The surface we want to cover runs along one face of the target, and it is a mixed one. At one end is a loop rich in prolines, P69 through P73, with V70 and V71 in the middle: greasy and rather rigid. Beside it lie strand residues R65, V67, K74, V75 and Y77. Then come the helices, with S35, N47, K48, F50, T51, V54 and R55, plus R34 in a nearby loop. So we have oily patches with positive charges set among them.

The target is an HTH hxlR-type domain-containing protein from Bacteroidota; proteins with this kind of domain are typically DNA-binding transcription regulators. Here is the chain.

Target: MKTTISCPLHYTMSLIGTKWKPLVLFHLLDGPLRSGVLQKKVPEISNKMFTQTVRELEKDGLVARKVYPVVPPKVEYKLTSRGLSLKDILKGLDQWGENDLKQ

The binder is a small helical protein of 85 residues.

Starting binder: SEAEARRLLRIARLSLAALKQGEGEVYDNPAFLEYVAEEIGPEHLDEALELLRILMVIAEEKGEPDYKEEARRVYRKVQAMKAAQ

Predicted starting complex, target first:
Amino acid sequence: MKTTISCPLHYTMSLIGTKWKPLVLFHLLDGPLRSGVLQKKVPEISNKMFTQTVRELEKDGLVARKVYPVVPPKVEYKLTSRGLSLKDILKGLDQWGENDLKQ
Amino acid sequence: SEAEARRLLRIARLSLAALKQGEGEVYDNPAFLEYVAEEIGPEHLDEALELLRILMVIAEEKGEPDYKEEARRVYRKVQAMKAAQ
């Protein structure tokens, strides 16, 4: 894989710099969620985009998939320790948005 | 192990039967079959491909194009895993 990195922020954005990735990460901050529950917490995300988003986050080591081999099967997503290290950043984005919306 | 592979494949067949009856989350079954294919070893990948074909038929019967397309994506991934053997 080749990625031209201009600064550390560019690197960060290469990992989480889409509309959906920070939203998915944010809603996992309080613990694992079933796939359907997680998707519902991100309104308007399509099935295709949700699947792509969690796959990419998993590939980058920010999210882990937990599969329960039962009938019917259950799939959960959770933050890895790397994903959890973004907690203050994600909460800061949420707080900034909350403050800006009050204006 | 061979015993664990057979167990996962049996659960997968039962899970597809449950899905046909309306049980399970929309994308849990393709994700589960992807997991199964990664765990069962190369000698069982033809059975995983068969199960993914069955899943695509179920998705078509249910009128779920995004679900069918996700099952097809997993199918192609498992084909590539087999070809790499």

Nothing here comes from a bench: the structures are computed, and the effect of each sequence change is inferred from how a structure prediction model rates the interface.

In the starting model, binder helix 1 lays L8, I11, L14 and S15 along the proline loop. Helix 2 brings D28 to R34 and S35, E34 to R65, and F32 and Y35 to V67. Helix 4 reaches the target's helices with D66, E70 and R73. We change the binder, compare each mutant with the working design, and keep the mutant only if it is predicted to do better.

We look first at a pair of swaps, L to E at position 14 and F to L at position 32. Predicted call: the pair enhances binding, so it becomes the working design. E14, on helix 1, still rests on V71, as the leucine did. On helix 2, L32 gives up F32's contact with V67 but keeps P69 and P73, while binder residues D28 and Y35 pick up P73 and P69. Perhaps the smaller side chain at 32 leaves its neighbors more room, though the two swaps are not separated.

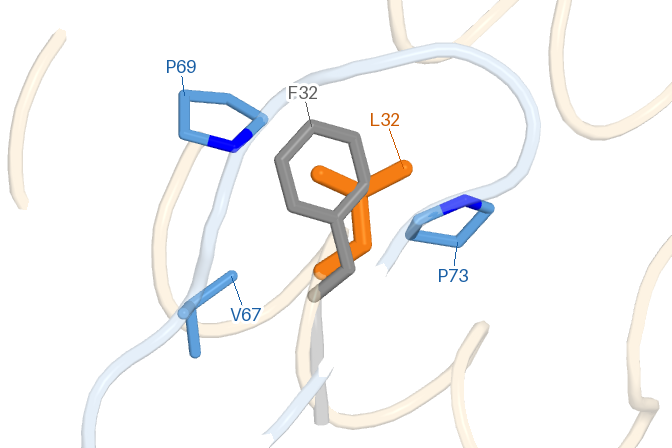
F to L at position 32, old side chain gray and new one orange, with target residues V67, P69 and P73 in blue. Here and below, any dashes link polar atoms that lie close in one sampled model; the discussion ignores those that don't recur across predictions.

Next, S to W at position 15, on helix 1. Modelled binding by this mutant trails the working design by a wide margin, and we leave it behind. It's a useful puzzle, because W15 touches more than S15 did: P69, V71 and P73 rather than P73 alone, plus a hydrogen bond to the backbone of V70. But D28 loses its salt bridge with R34 and its contact with P73, and L32 loses P69. The likely reason is bulk: the large side chain costs more around it than it brings.

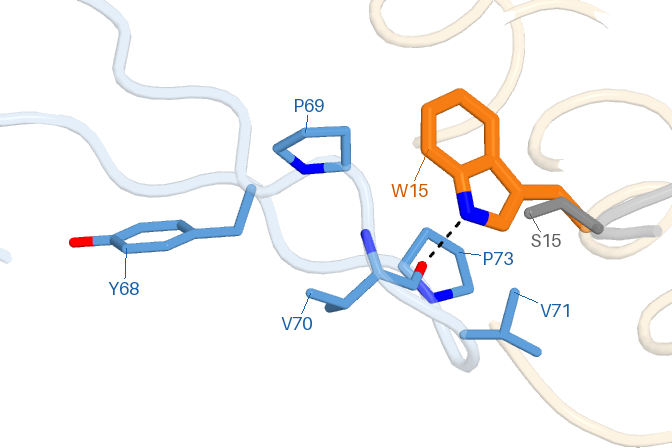
S to W at position 15, beside target residues P69, V70, V71 and P73.

Now two swaps together, D to M at position 28 and Y to E at position 67. There is reason to expect that they make binding much weaker, so the working design stays put. Before the change, D28 on helix 2 pairs with R34 and lies against P73 and V75, while Y67 on helix 4 touches N47. Afterwards the model can't settle on a placement for the binder. Methionine has no charge to offer R34, which may be part of it, but the pair doesn't tell us how much each swap matters.

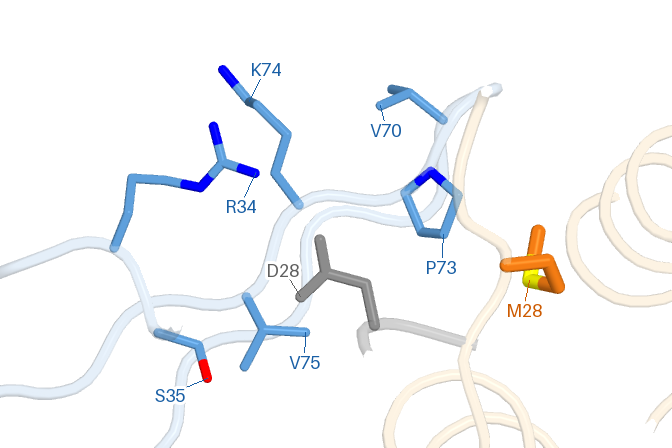
D to M at position 28, the variant laid onto the earlier design's pose, near target residues R34, S35, P73 and V75.

Four swaps this time: E to N at 25, A to M at 31, A to V at 48 and Y to L at 67. Judged against the working design, this mutant's predicted hold on the target is firmer, and it takes over. On helix 2, M31 reaches R55, R65 and V75, where the alanine met only R65. N25, in the loop before that helix, makes a hydrogen bond to S35. V48 has no steady contact, and L67 gives up N47. E69 now pairs with K48, though D28 loses its salt bridge with R34. A longer, flexible side chain at 31 plausibly helps by covering more surface, but the credit belongs to the group.

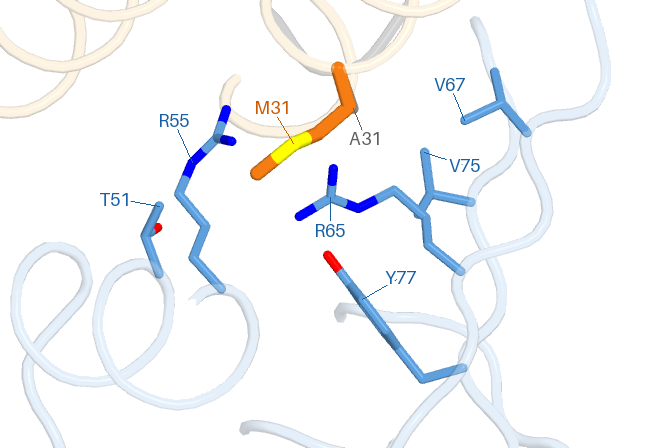
A to M at position 31, facing target residues R55, R65 and V75.

Another foursome: L to Q at 32, E to Q at 34, D to Y at 66 and E to Q at 69. On this combination, predicted binding suffers, and we don't carry it forward. Q32 gains a hydrogen bond to the backbone of V70 but loses P69. Y66 broadens its contact from K48 to N47, K48 and T51. Against that, Q34 drops the salt bridges E34 made with R55 and R65, and Q69 drops the one with K48. Three losses of negative charge facing a positive surface are a reasonable suspect, though L32 changes too.

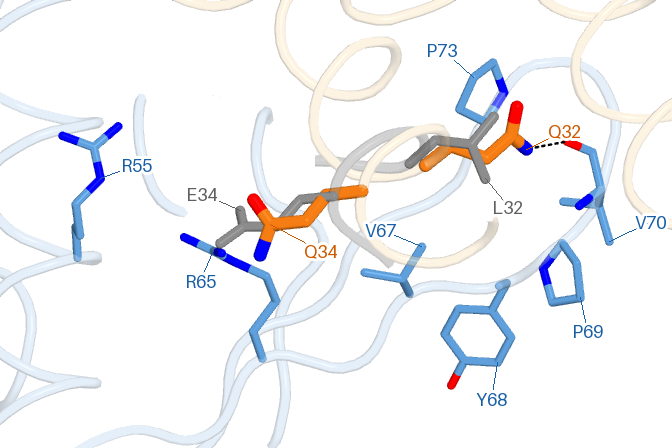
L to Q at position 32 and E to Q at position 34, with target residues R55, R65, P69, V70 and P73.

We look at I to V at position 40, in the loop after helix 2. Predicted call: it does nothing to binding, and the isoleucine stays. Neither side chain has a steady contact with the target, and the two are alike in character, so the interface has little cause to notice.

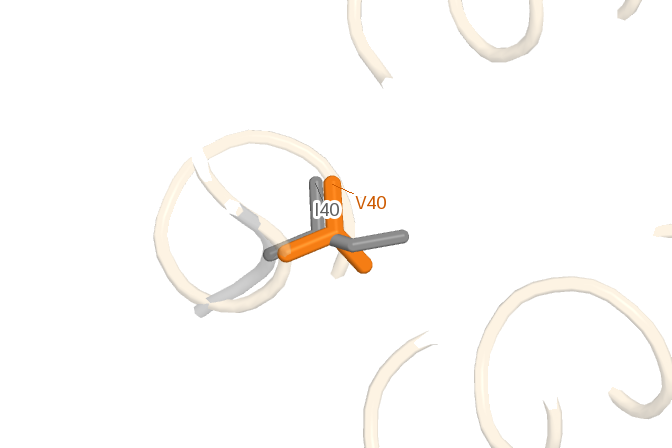
I to V at position 40, where no target residue is close enough to be drawn.

Then L to A at 8, E to D at 14, E to H at 23 and N to Q at 25. Modelled binding by this mutant falls far short of the working design, which we keep. Before the swaps, L8 sits on P69, E14 on V71, and N25 bonds to S35, with E23 only grazing P72. Afterwards no reliable placement emerges. Alanine offers P69 much less greasy surface than leucine, so position 8 may contribute, but four changes at once leave that open.

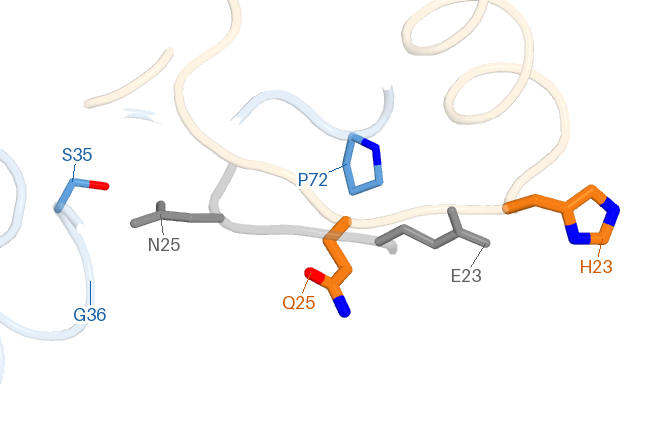
N to Q at position 25 and E to H at position 23, the variant laid onto the earlier design's pose, near target residues S35 and P72.

A single swap now, I to H at position 11, in the middle of helix 1. There is reason to expect that it makes binding much weaker, so I11 remains. Isoleucine lies against P69 and V70. Histidine keeps P69, and even adds a hydrogen bond to its backbone, but loses V70. With nothing else altered, the inference is fairly direct: this greasy spot prefers a greasy side chain, and one polar bond doesn't make up for it.

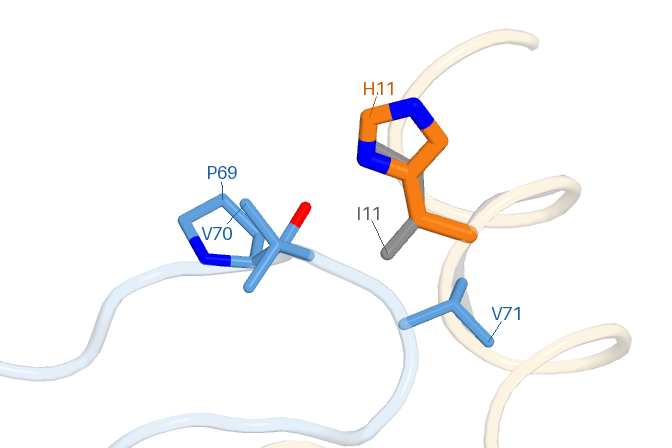
I to H at position 11, against target residues P69 and V70.

Back to helix 2, with L to F at 32 and Y to Q at 35. Judged against the working design, this mutant's predicted hold is far looser, and it is dropped. F32 regains V67 while keeping P69 and P73. Q35 keeps V67 but loses P69, and the hydrogen bonds from S15 to V70's backbone and from N25 to S35 disappear. Glutamine lacks tyrosine's broad aromatic ring, which may matter beside a proline, but we can't split the pair.

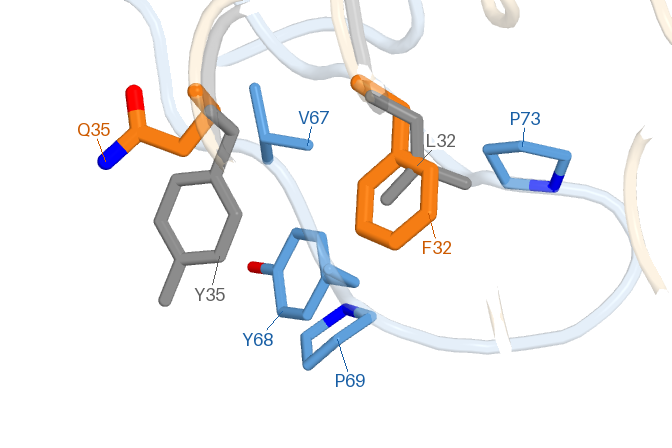
L to F at position 32 and Y to Q at position 35, around target residues V67, P69 and P73.

On the matter of S to A at position 15, predicted binding is unaffected, and the working design keeps its serine. The alanine still meets P73, but the hydrogen bond to the backbone of V70 is gone. So that bond seems to be worth little here. Set this beside the tryptophan at the same position, and small size looks like the feature that counts.

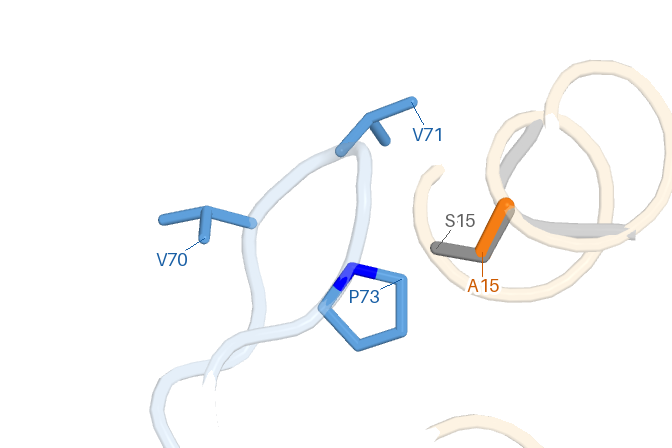
S to A at position 15, next to target residues V70 and P73.

We look at E to Q at position 69, on helix 4. Predicted call: it does nothing to binding, and the glutamate is kept. Glutamine loses the charge, so the salt bridge with K48 goes and only a faint contact remains. That bridge is apparently dispensable, perhaps because this edge contributes little. It also makes E69 an unlikely main culprit in the earlier foursome.

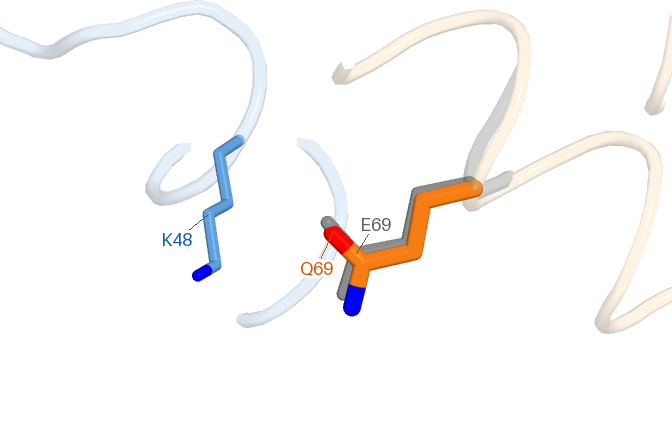
E to Q at position 69, opposite target residue K48.

Next, Y to L at position 27, near the start of helix 2. Modelled binding by this mutant resembles that of the working design, so the tyrosine stays. Both side chains rest on N47. D66 gains N47 while E69 loses its salt bridge with K48, a bridge we have just seen to be expendable. In this setting, the ring at 27 seems to offer nothing that leucine can't replace.

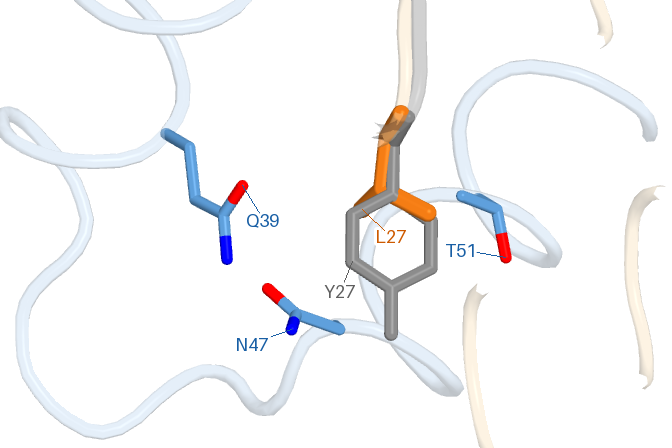
Y to L at position 27, near target residues N47 and T51.

Four again: I to L at 11, L to M at 32, Y to Q at 35 and D to E at 66. There is reason to expect that together they make binding much weaker, and none is adopted. L11 keeps P69 but not V70. M32 trades P69 for V67. Q35 again loses P69, and E66 hardly reaches N47 or K48. L8 also lets go of P69, and the hydrogen bonds from S15 and N25 vanish. The common thread is thinner cover over P69, a plausible cause without a single owner.

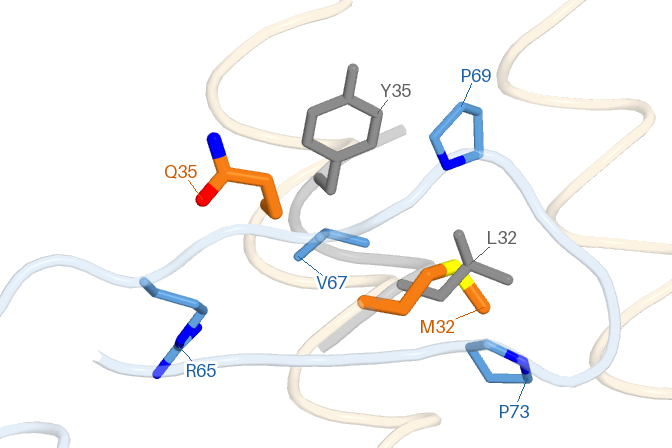
L to M at position 32 and Y to Q at position 35, with target residues V67, P69 and P73.

Now S to K at 15, D to E at 66, E to G at 69 and R to F at 73. Judged against the working design, this mutant's predicted grip is far looser, and we set it aside. In the working design S15 sits by P73, D66 and E69 meet K48, and R73 lies against R55 despite their like charges. The mutant gives no trustworthy pose. Removing R73's charge next to R55 sounds sensible, yet it doesn't rescue the group. Lysine is long and charged where serine is small, so position 15 may be involved.

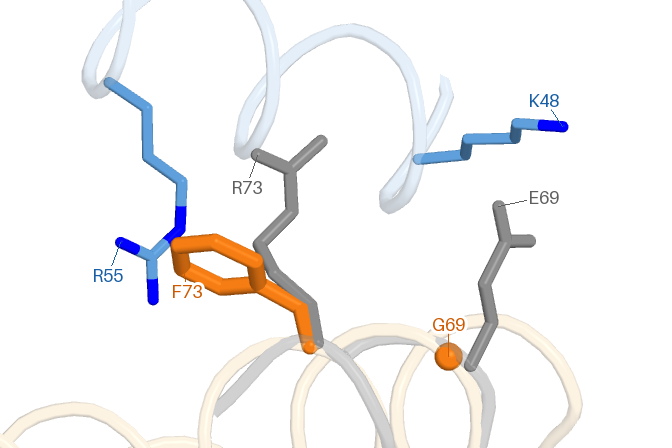
R to F at position 73 and E to G at position 69, the variant laid onto the earlier design's pose, near target residues R55 and K48.

Two swaps on helix 2: D to I at 28 and Y to M at 35. On this pair, predicted binding suffers badly, and both original residues stay. D28 has been bonding to S35 and touching P73 and V75; Y35 has been covering V67 and P69. With the swaps, the model loses confidence in where the binder goes. Isoleucine can't form aspartate's polar bond to S35, a likely part of the trouble, but Y35 changes at the same time.

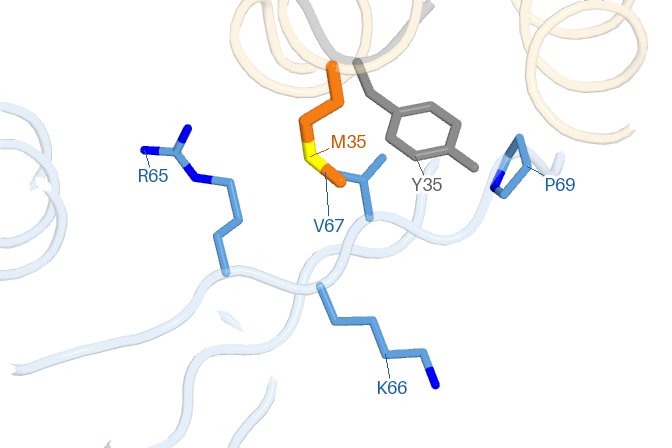
Y to M at position 35, the variant laid onto the earlier design's pose, by target residues V67 and P69.

We look at L to V at 8, E to I at 14, G to I at 24 and E to Q at 34. Predicted call: the set strongly reduces binding, so the working design holds. L8 had P69, E14 had V71, G24 merely skimmed P72, and E34 had its two salt bridges, to R55 and R65. No dependable pose survives. Glutamine can't supply the charge that E34 gives those arginines, which is one reasonable explanation among four changes.

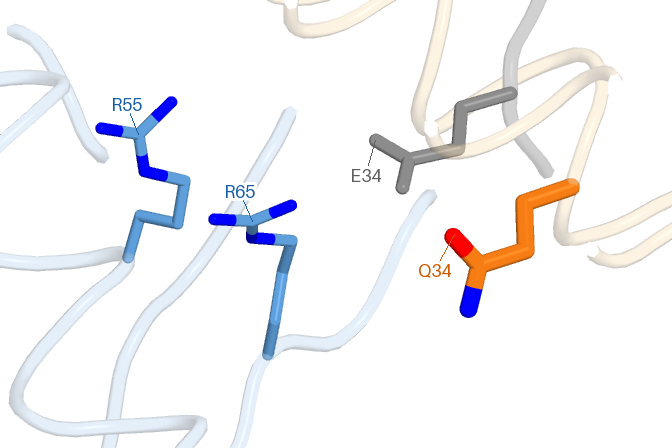
E to Q at position 34, facing target residues R55 and R65.

A single swap, P to I at position 30, on helix 2. Modelled binding by this mutant surpasses that of the working design, and I30 is carried forward. Neither residue has a steady contact with the target, so the effect must be indirect. What moves is Y27, which leaves N47 for S35, F50 and T51. N25 loses its bond to S35, and M31 loses R55. Proline restricts a helix's backbone in a way isoleucine doesn't, so a small shift in helix 2 is possible, but the contacts alone don't prove it.

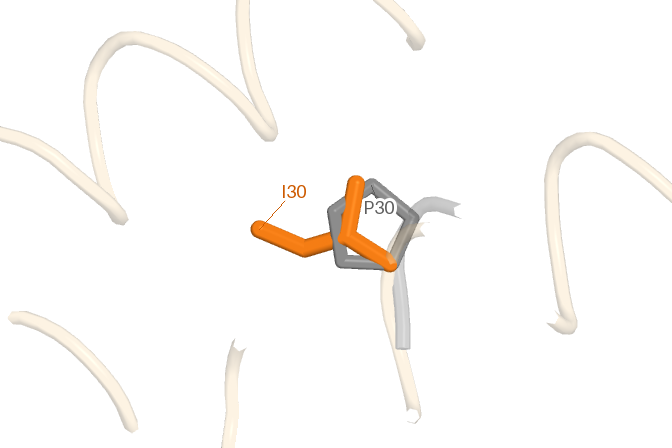
P to I at position 30, where no target residue is close enough to be drawn.

Then I to N at 11, Y to V at 27, L to W at 32 and L to Y at 67. There is reason to expect that this set makes binding much weaker, and the working design is unchanged. I11 had P69 and V70, L32 had P69 and P73, and L67 had N47. Y27 had S35, F50 and T51, with a hydrogen bond to Y77. The mutant has no pose we can rely on. Asparagine puts a polar group on the greasy spot where histidine also fared badly, so position 11 is a fair suspect, not a proven one.

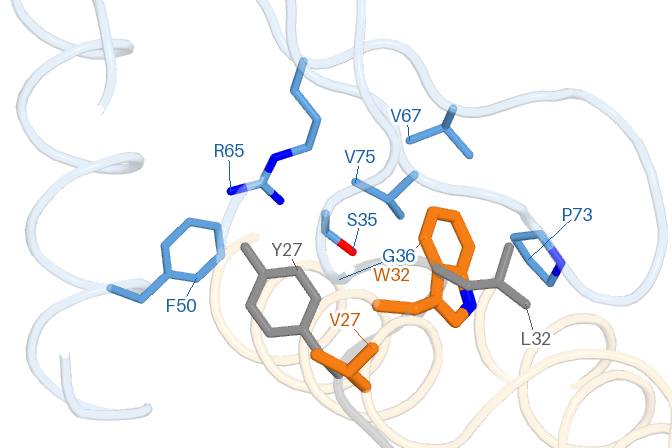
Y to V at position 27 and L to W at position 32, among target residues S35, F50, P73 and V75.

That leaves the design carrying I30 as the best of all, predicted to bind far better than the starting binder. It differs at seven positions: E14, N25, I30, M31, L32, V48 and L67.

Final binder: SEAEARRLLRIARESLAALKQGEGNVYDNIMLLEYVAEEIGPEHLDEVLELLRILMVIAEEKGEPDLKEEARRVYRKVQAMKAAQ

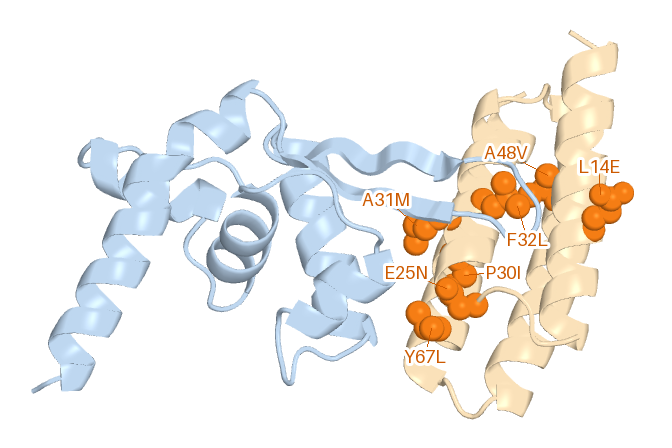
The whole final complex, target pale blue and binder pale orange, with the side chains that differ from the start as orange spheres.

So what does this target want, as far as the predictions can say? Along the proline loop, it favors a greasy helix 1. I11 has the clearest support, since histidine alone is enough to spoil the model. L8 on P69 fits the same picture, though it is only ever changed in company. Position 15 should stay small: serine and alanine do equally well, while tryptophan costs a great deal.

On helix 2, keep L32 against P69 and P73, and Y35 across V67 and P69. Every replacement of Y35 lands in a losing group, so the case for it is suggestive rather than settled. Phenylalanine at 32 is where we started, and leucine arrives as half of a winning pair.

Among the charges, D28 and E34 are the ones to protect. In the final model D28 faces R34 and S35, and E34 faces R55 and R65. Losing either always coincides with weaker predicted binding, but always alongside other swaps. By contrast, E69's bridge to K48 can go without a predicted penalty.

M31 comes in with a winning group, and a long, flexible side chain suits its place over R65 and V75. I30 earns its place alone, without touching the target, a reminder that a residue can matter through its neighbors. Position 40 tolerates isoleucine or valine.

What to avoid, then, is bulk at 15, polar groups at 11, and giving up negative charge opposite the arginines. And don't just count contacts: the tryptophan at 15 gains several of its own and still leaves the predicted interface much worse.